# Side-chain substitutions in a minibinder for a bacterial carbonic anhydrase

The target is a bacterial carbonic anhydrase.

Target sequence: MKPGDAHIIRNAGGIVTDDVLRSVLISHHLLGTQELMIIEHTDCGMLTFSDDDLLERLRQKAGTAVVAPARFFAFRDLEANVREQIEKVRSHPWIPAHFVVRGFIYDVKTGRVREVSA

Starting minibinder sequence: DDSYYIFILAFIIILDMLDEDSPFYGWIFLFKPDIVEKLIKALLKLPDFPKFYKYFKRYFKNNKKYKKEAKRIVLKAMYIKFLKN

All structures and binding outcomes here are computed predictions, not measurements.

## Trial 1: F31R/I40D

Predicted binding is weaker with F31R/I40D than with the starting design, which remains the parent. In the parent, Phe31 on the binder's strand lies against target Ala6 and Met37, while Ile40 on the second helix touches target Met37 and Phe104. The variant cannot be placed reliably on the target. Charges probably suit these nonpolar surfaces poorly, though either substitution could be responsible.

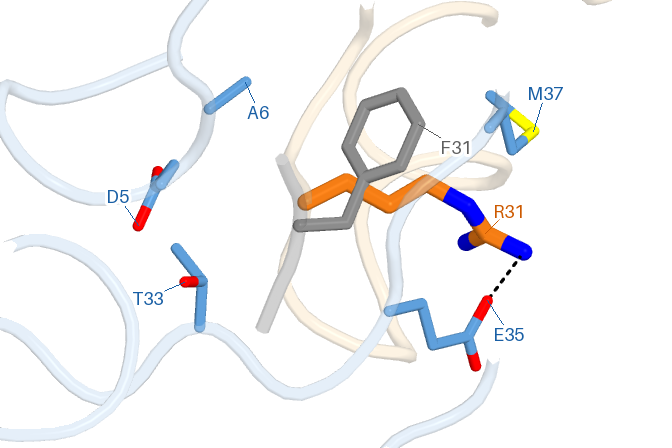
F31R near target Ala6, Glu35 and Met37, with the old side chain in gray, the new one in orange and target residues in blue. Throughout, dashed lines are the polar contacts of just the one model drawn; the text follows the consensus of the predictions, so the two can differ.

## Trial 2: P33M/L39F

P33M/L39F leaves predicted binding about the same, and the parent stays. Binder Met33 rests against target Gln34, as the loop's proline did. Phe39, in the second helix, does not keep leucine's contact with target Met37, but the binder moves and its Tyr4 and Phe7 reach that residue. Gains and losses may roughly cancel.

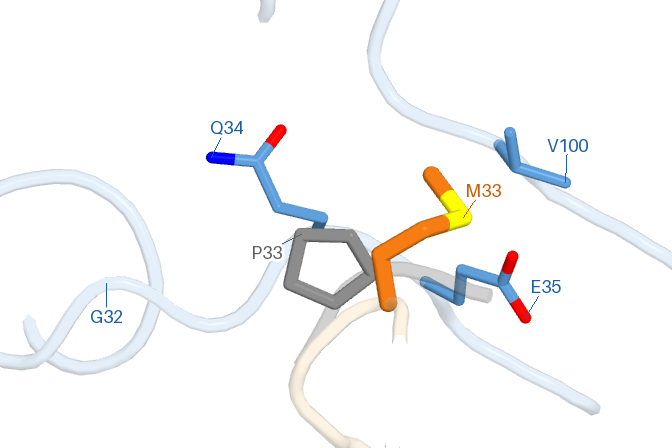
P33M beside target Gln34 and Glu35.

## Trial 3: W27Q/K32R

With W27Q/K32R, predicted binding is stronger, and this design becomes the parent. On the binder's strand, Gln27 gives up tryptophan's contact with target Arg10 but retains the backbone hydrogen bond to target Ile39. In the following loop, Lys32 touched target Asp5 and Thr33 and bonded to the Asp5 backbone; Arg32 instead forms a salt bridge with Asp5. Arginine's guanidinium group pairs well with a carboxylate, a plausible source of the gain, although the two substitutions are not separated.

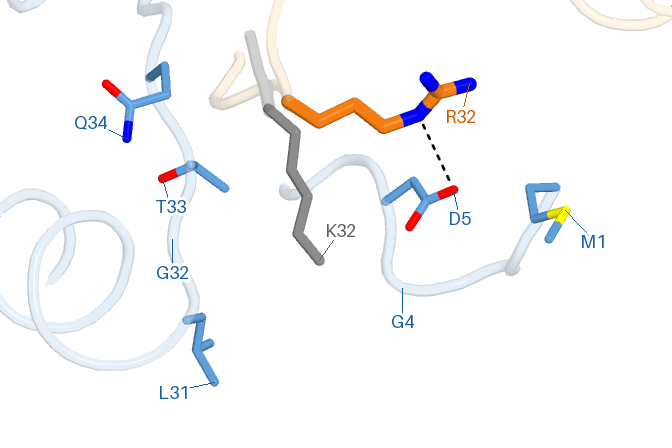
K32R with target Asp5 and Thr33.

## Trial 4: L30H/L43V

L30H/L43V makes predicted binding much weaker and is discarded. The parent's Leu30 extends from the strand into a site formed by target His7, Val24, Thr33 and Leu36, whereas Leu43, in the second helix, only grazes target Ile39 and Val113. No dependable complex emerges for the variant. A flat, polar histidine may be a poor match for leucine's site, making position 30 the likelier cause.

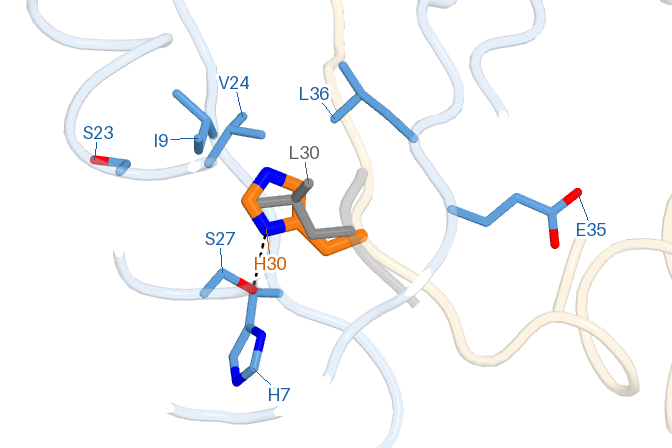
L30H among target His7, Val24 and Leu36.

## Trial 5: L30S/P33Y

Predicted binding is weaker for L30S/P33Y, so the parent is kept. Binder Ser30 retains the backbone bond to target His7 and hydrogen-bonds to target Ser27 and Thr33, but leucine's packing is gone. Binder Tyr33 adds hydrogen bonds to target Gln34 and Glu35, and the binder settles differently. The new polar contacts apparently do not repay the loss of nonpolar ones.

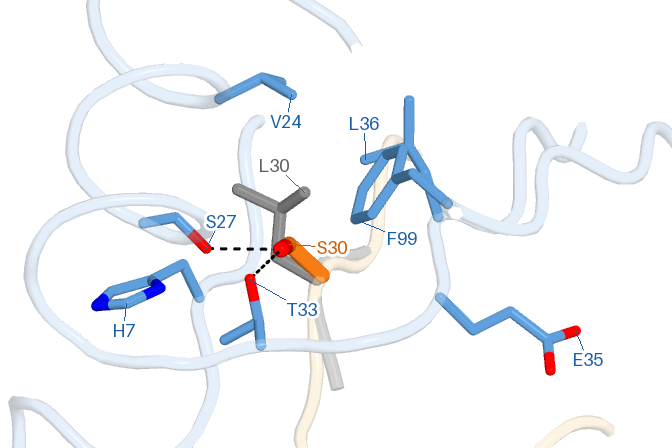
L30S near target Val24, Ser27 and Thr33.

## Trial 6: Q27W/D34E

Q27W/D34E gives much weaker predicted binding and is not carried forward. In the parent, Gln27 bonds through its backbone to target Ile39, and the loop residue Asp34 does so to target Glu35, despite their like charges. The variant's placement is uncertain. Since the starting design accommodated Trp27, suspicion falls on Glu34, whose longer side chain might worsen the repulsion, but tryptophan now has a different background too.

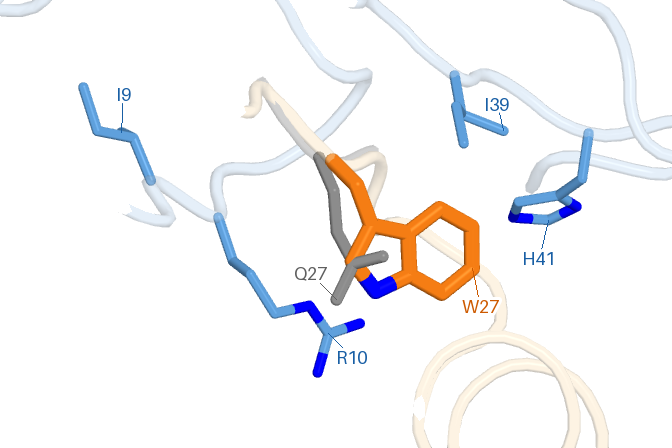
Q27W near target Arg10, Ile39 and His41.

## Trial 7: Q27I/F31I

The pair Q27I/F31I leaves predicted binding far weaker, and the parent stands. Both positions make backbone hydrogen bonds from the binder's strand, Gln27 to target Ile39 and Phe31 to target Gln34 and Glu35. Isoleucine generally suits strands, yet no credible binding arrangement is found. As in trial 1, the ring that covered target Ala6 and Met37 is missing, which suggests that it matters without clearing Ile27.

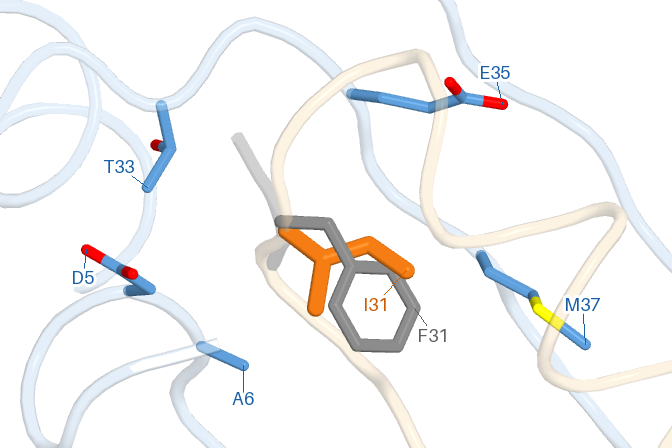
F31I near target Ala6 and Met37.

## Trial 8: M17L/P23S

M17L/P23S yields stronger predicted binding and becomes the new parent. In the binder's first helix, Leu17 keeps methionine's contacts with target Ile39, His41 and Tyr106, dropping the one with Glu40. Ser23, in the loop before the strand, preserves proline's backbone bonds to target His41 and Gly45. These similar contacts do not explain the gain. Leucine may pack with less loss of freedom, or serine may relax the loop.

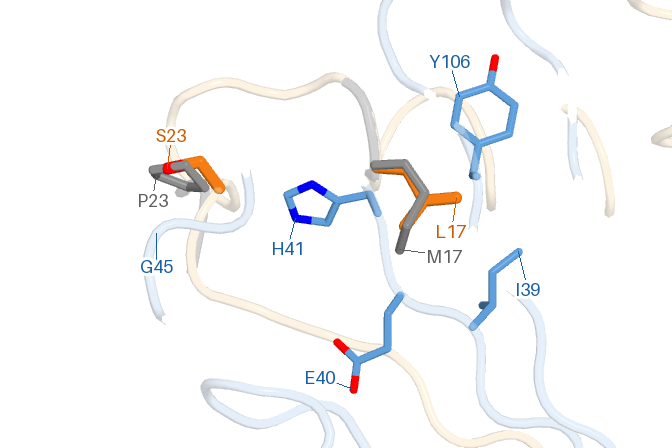
M17L and P23S with target Ile39, His41, Gly45 and Tyr106.

## Trial 9: S22D/L30Q

For S22D/L30Q, predicted binding is much weaker, and the pair is dropped. Binder Asp22 turns the loop serine's hydrogen bond with target Arg10 into a salt bridge. Binder Gln30 touches the same residues as leucine and adds a hydrogen bond to target Ser27. The contacts alone would not suggest a loss. One possible cost is stripping water from an amide to place it beside target Val24 and Leu36.

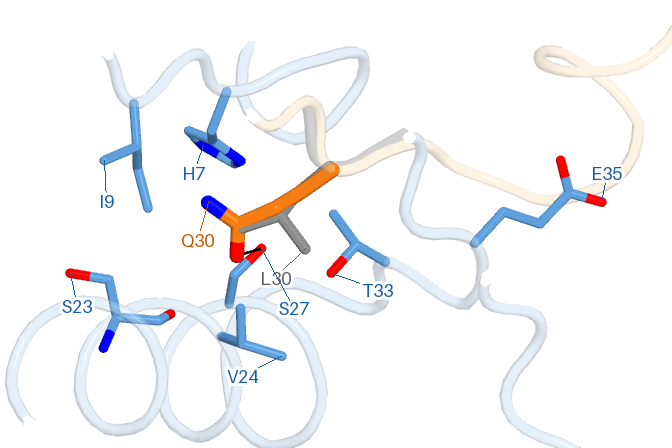
L30Q among target His7, Val24, Ser27 and Thr33.

## Trial 10: L17Y/F29K

Predicted binding becomes far weaker with L17Y/F29K, leaving the parent in place. The parent's Phe29, in mid-strand, lies over target Ile8, Met37 and Ile39, and its Leu17 also meets Ile39. The variant has no well-defined position on the target. Lysine would bring a charge onto this hydrophobic patch, and tyrosine may crowd leucine's space; either could be damaging.

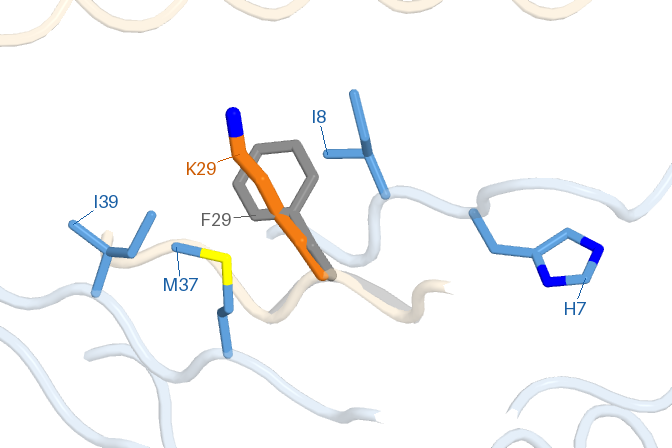
F29K near target Ile8, Met37 and Ile39.

## Trial 11: D2Y/L30K

D2Y/L30K is set aside, as its predicted binding is much weaker. Asp2, at the binder's N-terminus, only brushes target Met1 in the parent, while Leu30 is surrounded by target side chains. With no trustworthy model of the new complex, the cause is an inference: a charged lysine near target Val24 and Leu36 seems more disruptive than a change at the chain's end.

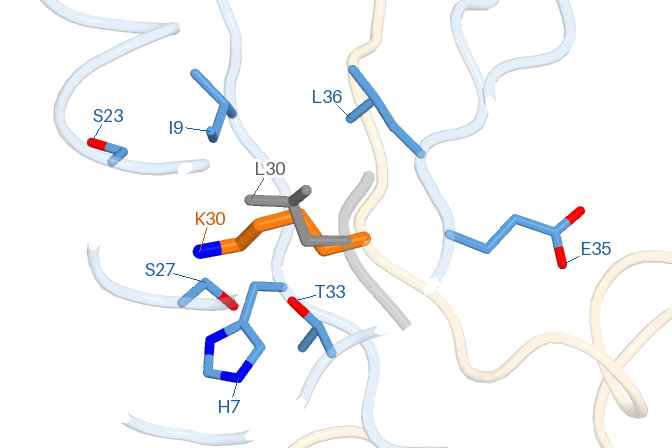
L30K near target His7, Thr33 and Leu36.

## Trial 12: I13M/I14M

With I13M/I14M, predicted binding is far weaker, and the parent is retained. These neighbors in the binder's first helix contact target Ile39 and Tyr106, respectively. Both remain hydrophobic, yet the variant fails to dock convincingly. Long, flexible methionines may not reproduce isoleucine's compact fit, either against the target or within the binder.

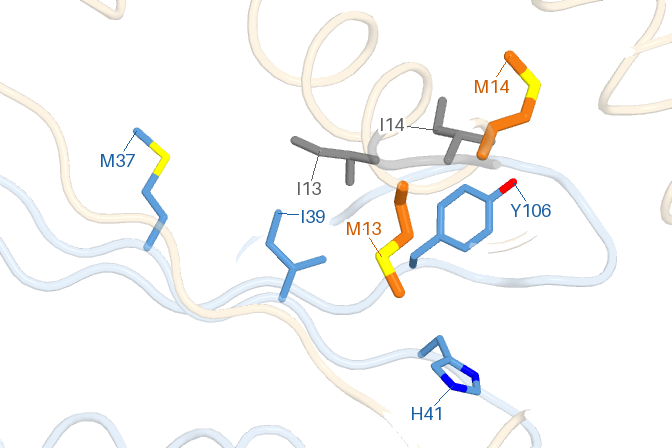
I13M and I14M near target Ile39 and Tyr106.

## Trial 13: Y5E/L46M

Y5E/L46M makes predicted binding stronger and takes over as the parent. Glu5, in the binder's first helix, lightly touches target Met1, as tyrosine did, and now also Lys2. Met46, in a binder loop, skims target Gly111 just as leucine did. Such marginal contacts leave the gain unexplained. Attraction between glutamate and the target's Lys2 is conceivable, but no salt bridge is seen.

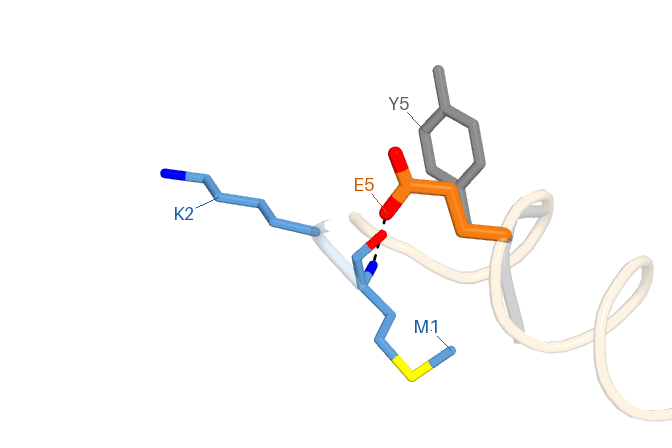
Y5E beside target Met1 and Lys2.

## Trial 14: I28L/L30I

Predicted binding is much weaker after I28L/L30I, which is not kept. Both strand residues retain their backbone bonds. Binder Leu28 still meets target Ile9 and Ile38 but exchanges Val20 and Leu36 for Gly14. Binder Ile30 gains target Ser27 and also loses Leu36. The swap preserves size and hydrophobicity, so the position of the side-chain branch probably matters at one or both sites.

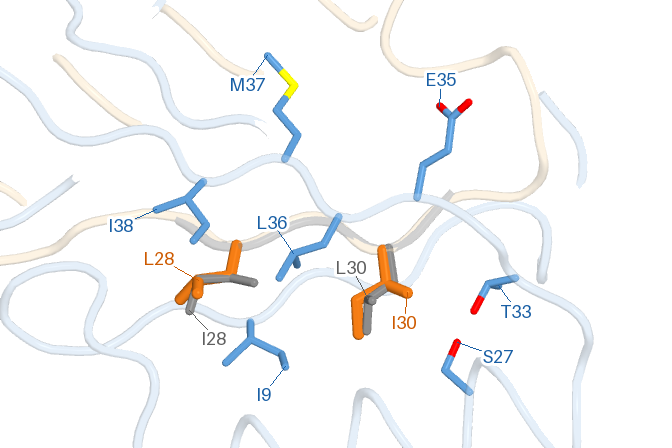
L30I and I28L with target Ile9, Ser27, Leu36 and Ile38.

## Trial 15: I12E/P50H

I12E/P50H has little effect on predicted binding, so the parent continues. Position 12, in the binder's first helix, has no consistent target contact with either residue. In the third helix, His50 keeps proline's contacts with target Lys109, Thr110 and Gly111 and adds a hydrogen bond to the Lys109 backbone. That may be offset elsewhere, as binder Phe31 and Val36 lose touch with target Met37.

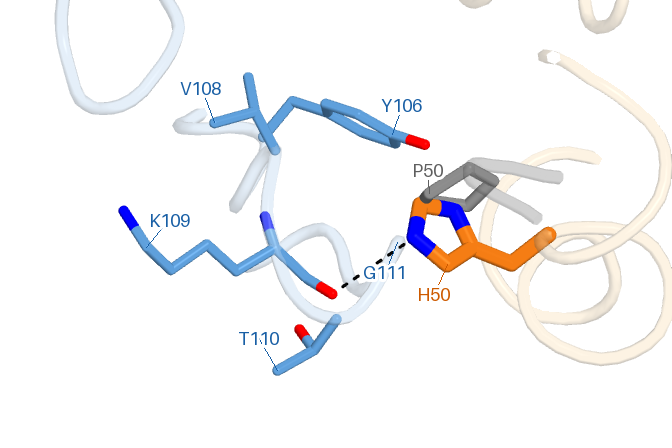
P50H beside target Lys109, Thr110 and Gly111.

## Trial 16: F29I/L30I

F29I/L30I produces far weaker predicted binding and is abandoned. Binder Ile29 keeps the backbone bond to target Met37, but its side chain reaches only Ile39, where phenylalanine also covered Ile8 and Met37. Binder Ile30 retains leucine's partners and adds target Ser27. The binder is displaced, and its Ile14 and Leu18 leave target Tyr106. The smaller residue at 29 may contribute, but L30I is shared with trial 14 and is also suspect.

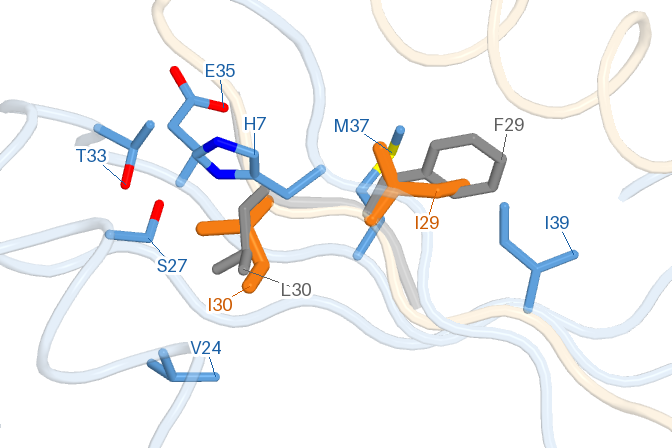
L30I and F29I with target His7, Val24, Met37 and Ile39.

## Trial 17: D2R/P47D

With D2R/P47D, predicted binding is much weaker, and the parent is unchanged. Binder Asp2 made only glancing contact with target Met1, as did the loop residue Pro47 with target Thr110 and Gly111. Neither replacement has a lasting contact. The binder repositions, separating its Leu17 from target Ile39 and its Leu18 from Val108. The effect is probably indirect, perhaps through altered charge or the loss of proline's rigidity.

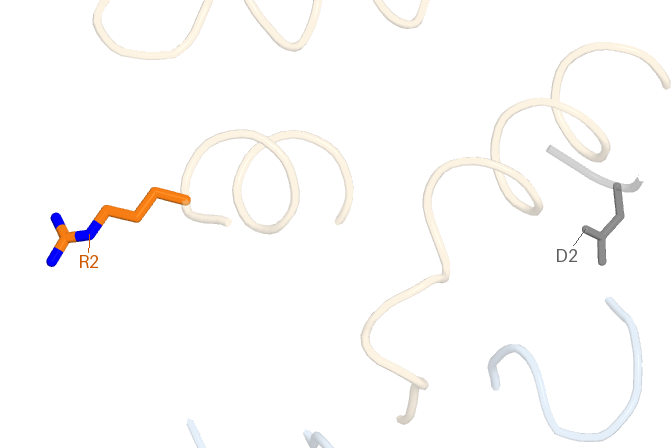
D2R, with the old binder overlaid on the new pose and no target residue near enough to draw.

## Trial 18: I12E/I28L

Predicted binding is essentially unchanged by I12E/I28L, and the parent is kept. Binder Glu12 again stays clear of steady target contact. Binder Leu28 meets target Ile9, Gly14 and Ile38 and gives up Val20 and Leu36, as in trial 14. Since both substitutions appear tolerated, L30I is the probable cause of that trial's large loss.

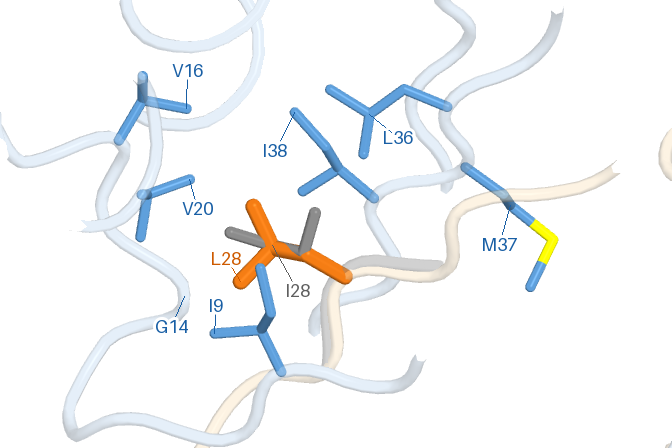
I28L among target Ile9, Gly14, Val20 and Ile38.

## The final design and what the target favors

The best design is the one from trial 13, carrying Y5E/M17L/P23S/W27Q/K32R/L46M. Its interface is modelled with confidence, and its predicted binding is much stronger than that of the starting design.

Final sequence: DDSYEIFILAFIIILDLLDEDSSFYGQIFLFRPDIVEKLIKALLKMPDFPKFYKYFKRYFKNNKKYKKEAKRIVLKAMYIKFLKN

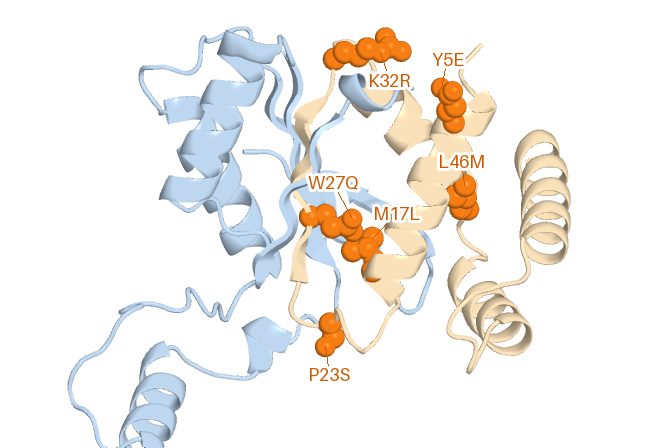
The final complex, with the target in pale blue, the binder in pale orange and side chains that differ from the start as orange spheres.

The predictions favor a binder strand that hydrogen-bonds to the target's backbone on both sides, along His7 to Asn11 and Glu35 to Ile39, and carries closely fitting nonpolar side chains. The clearest preference is for leucine at binder position 30, against target His7, Val24, Thr33 and Leu36. Every design with a polar, charged or isoleucine replacement there has weaker predicted binding, although each also carries a second substitution. Phenylalanine appears preferred at binder positions 29 and 31, around target Met37, while position 28 accepts isoleucine or leucine.

Beside the strand, the predictions favor compact aliphatic residues, binder Ile13, Ile14 and Leu17, over target Ile39 and Tyr106, and a nonpolar Ile40 near target Phe104. Charge fits better at the margins, as with binder Arg32 opposite target Asp5. Binder Glu5, Ser23, Gln27 and Met46 belong to successful pairs, but their individual contributions are unknown.

The predictions disfavor putting charges on the hydrophobic patches and trading close packing for extra hydrogen bonds. They also call for caution with seemingly mild changes, including those at binder Asp34 and at lightly contacting positions such as Asp2 and Pro47.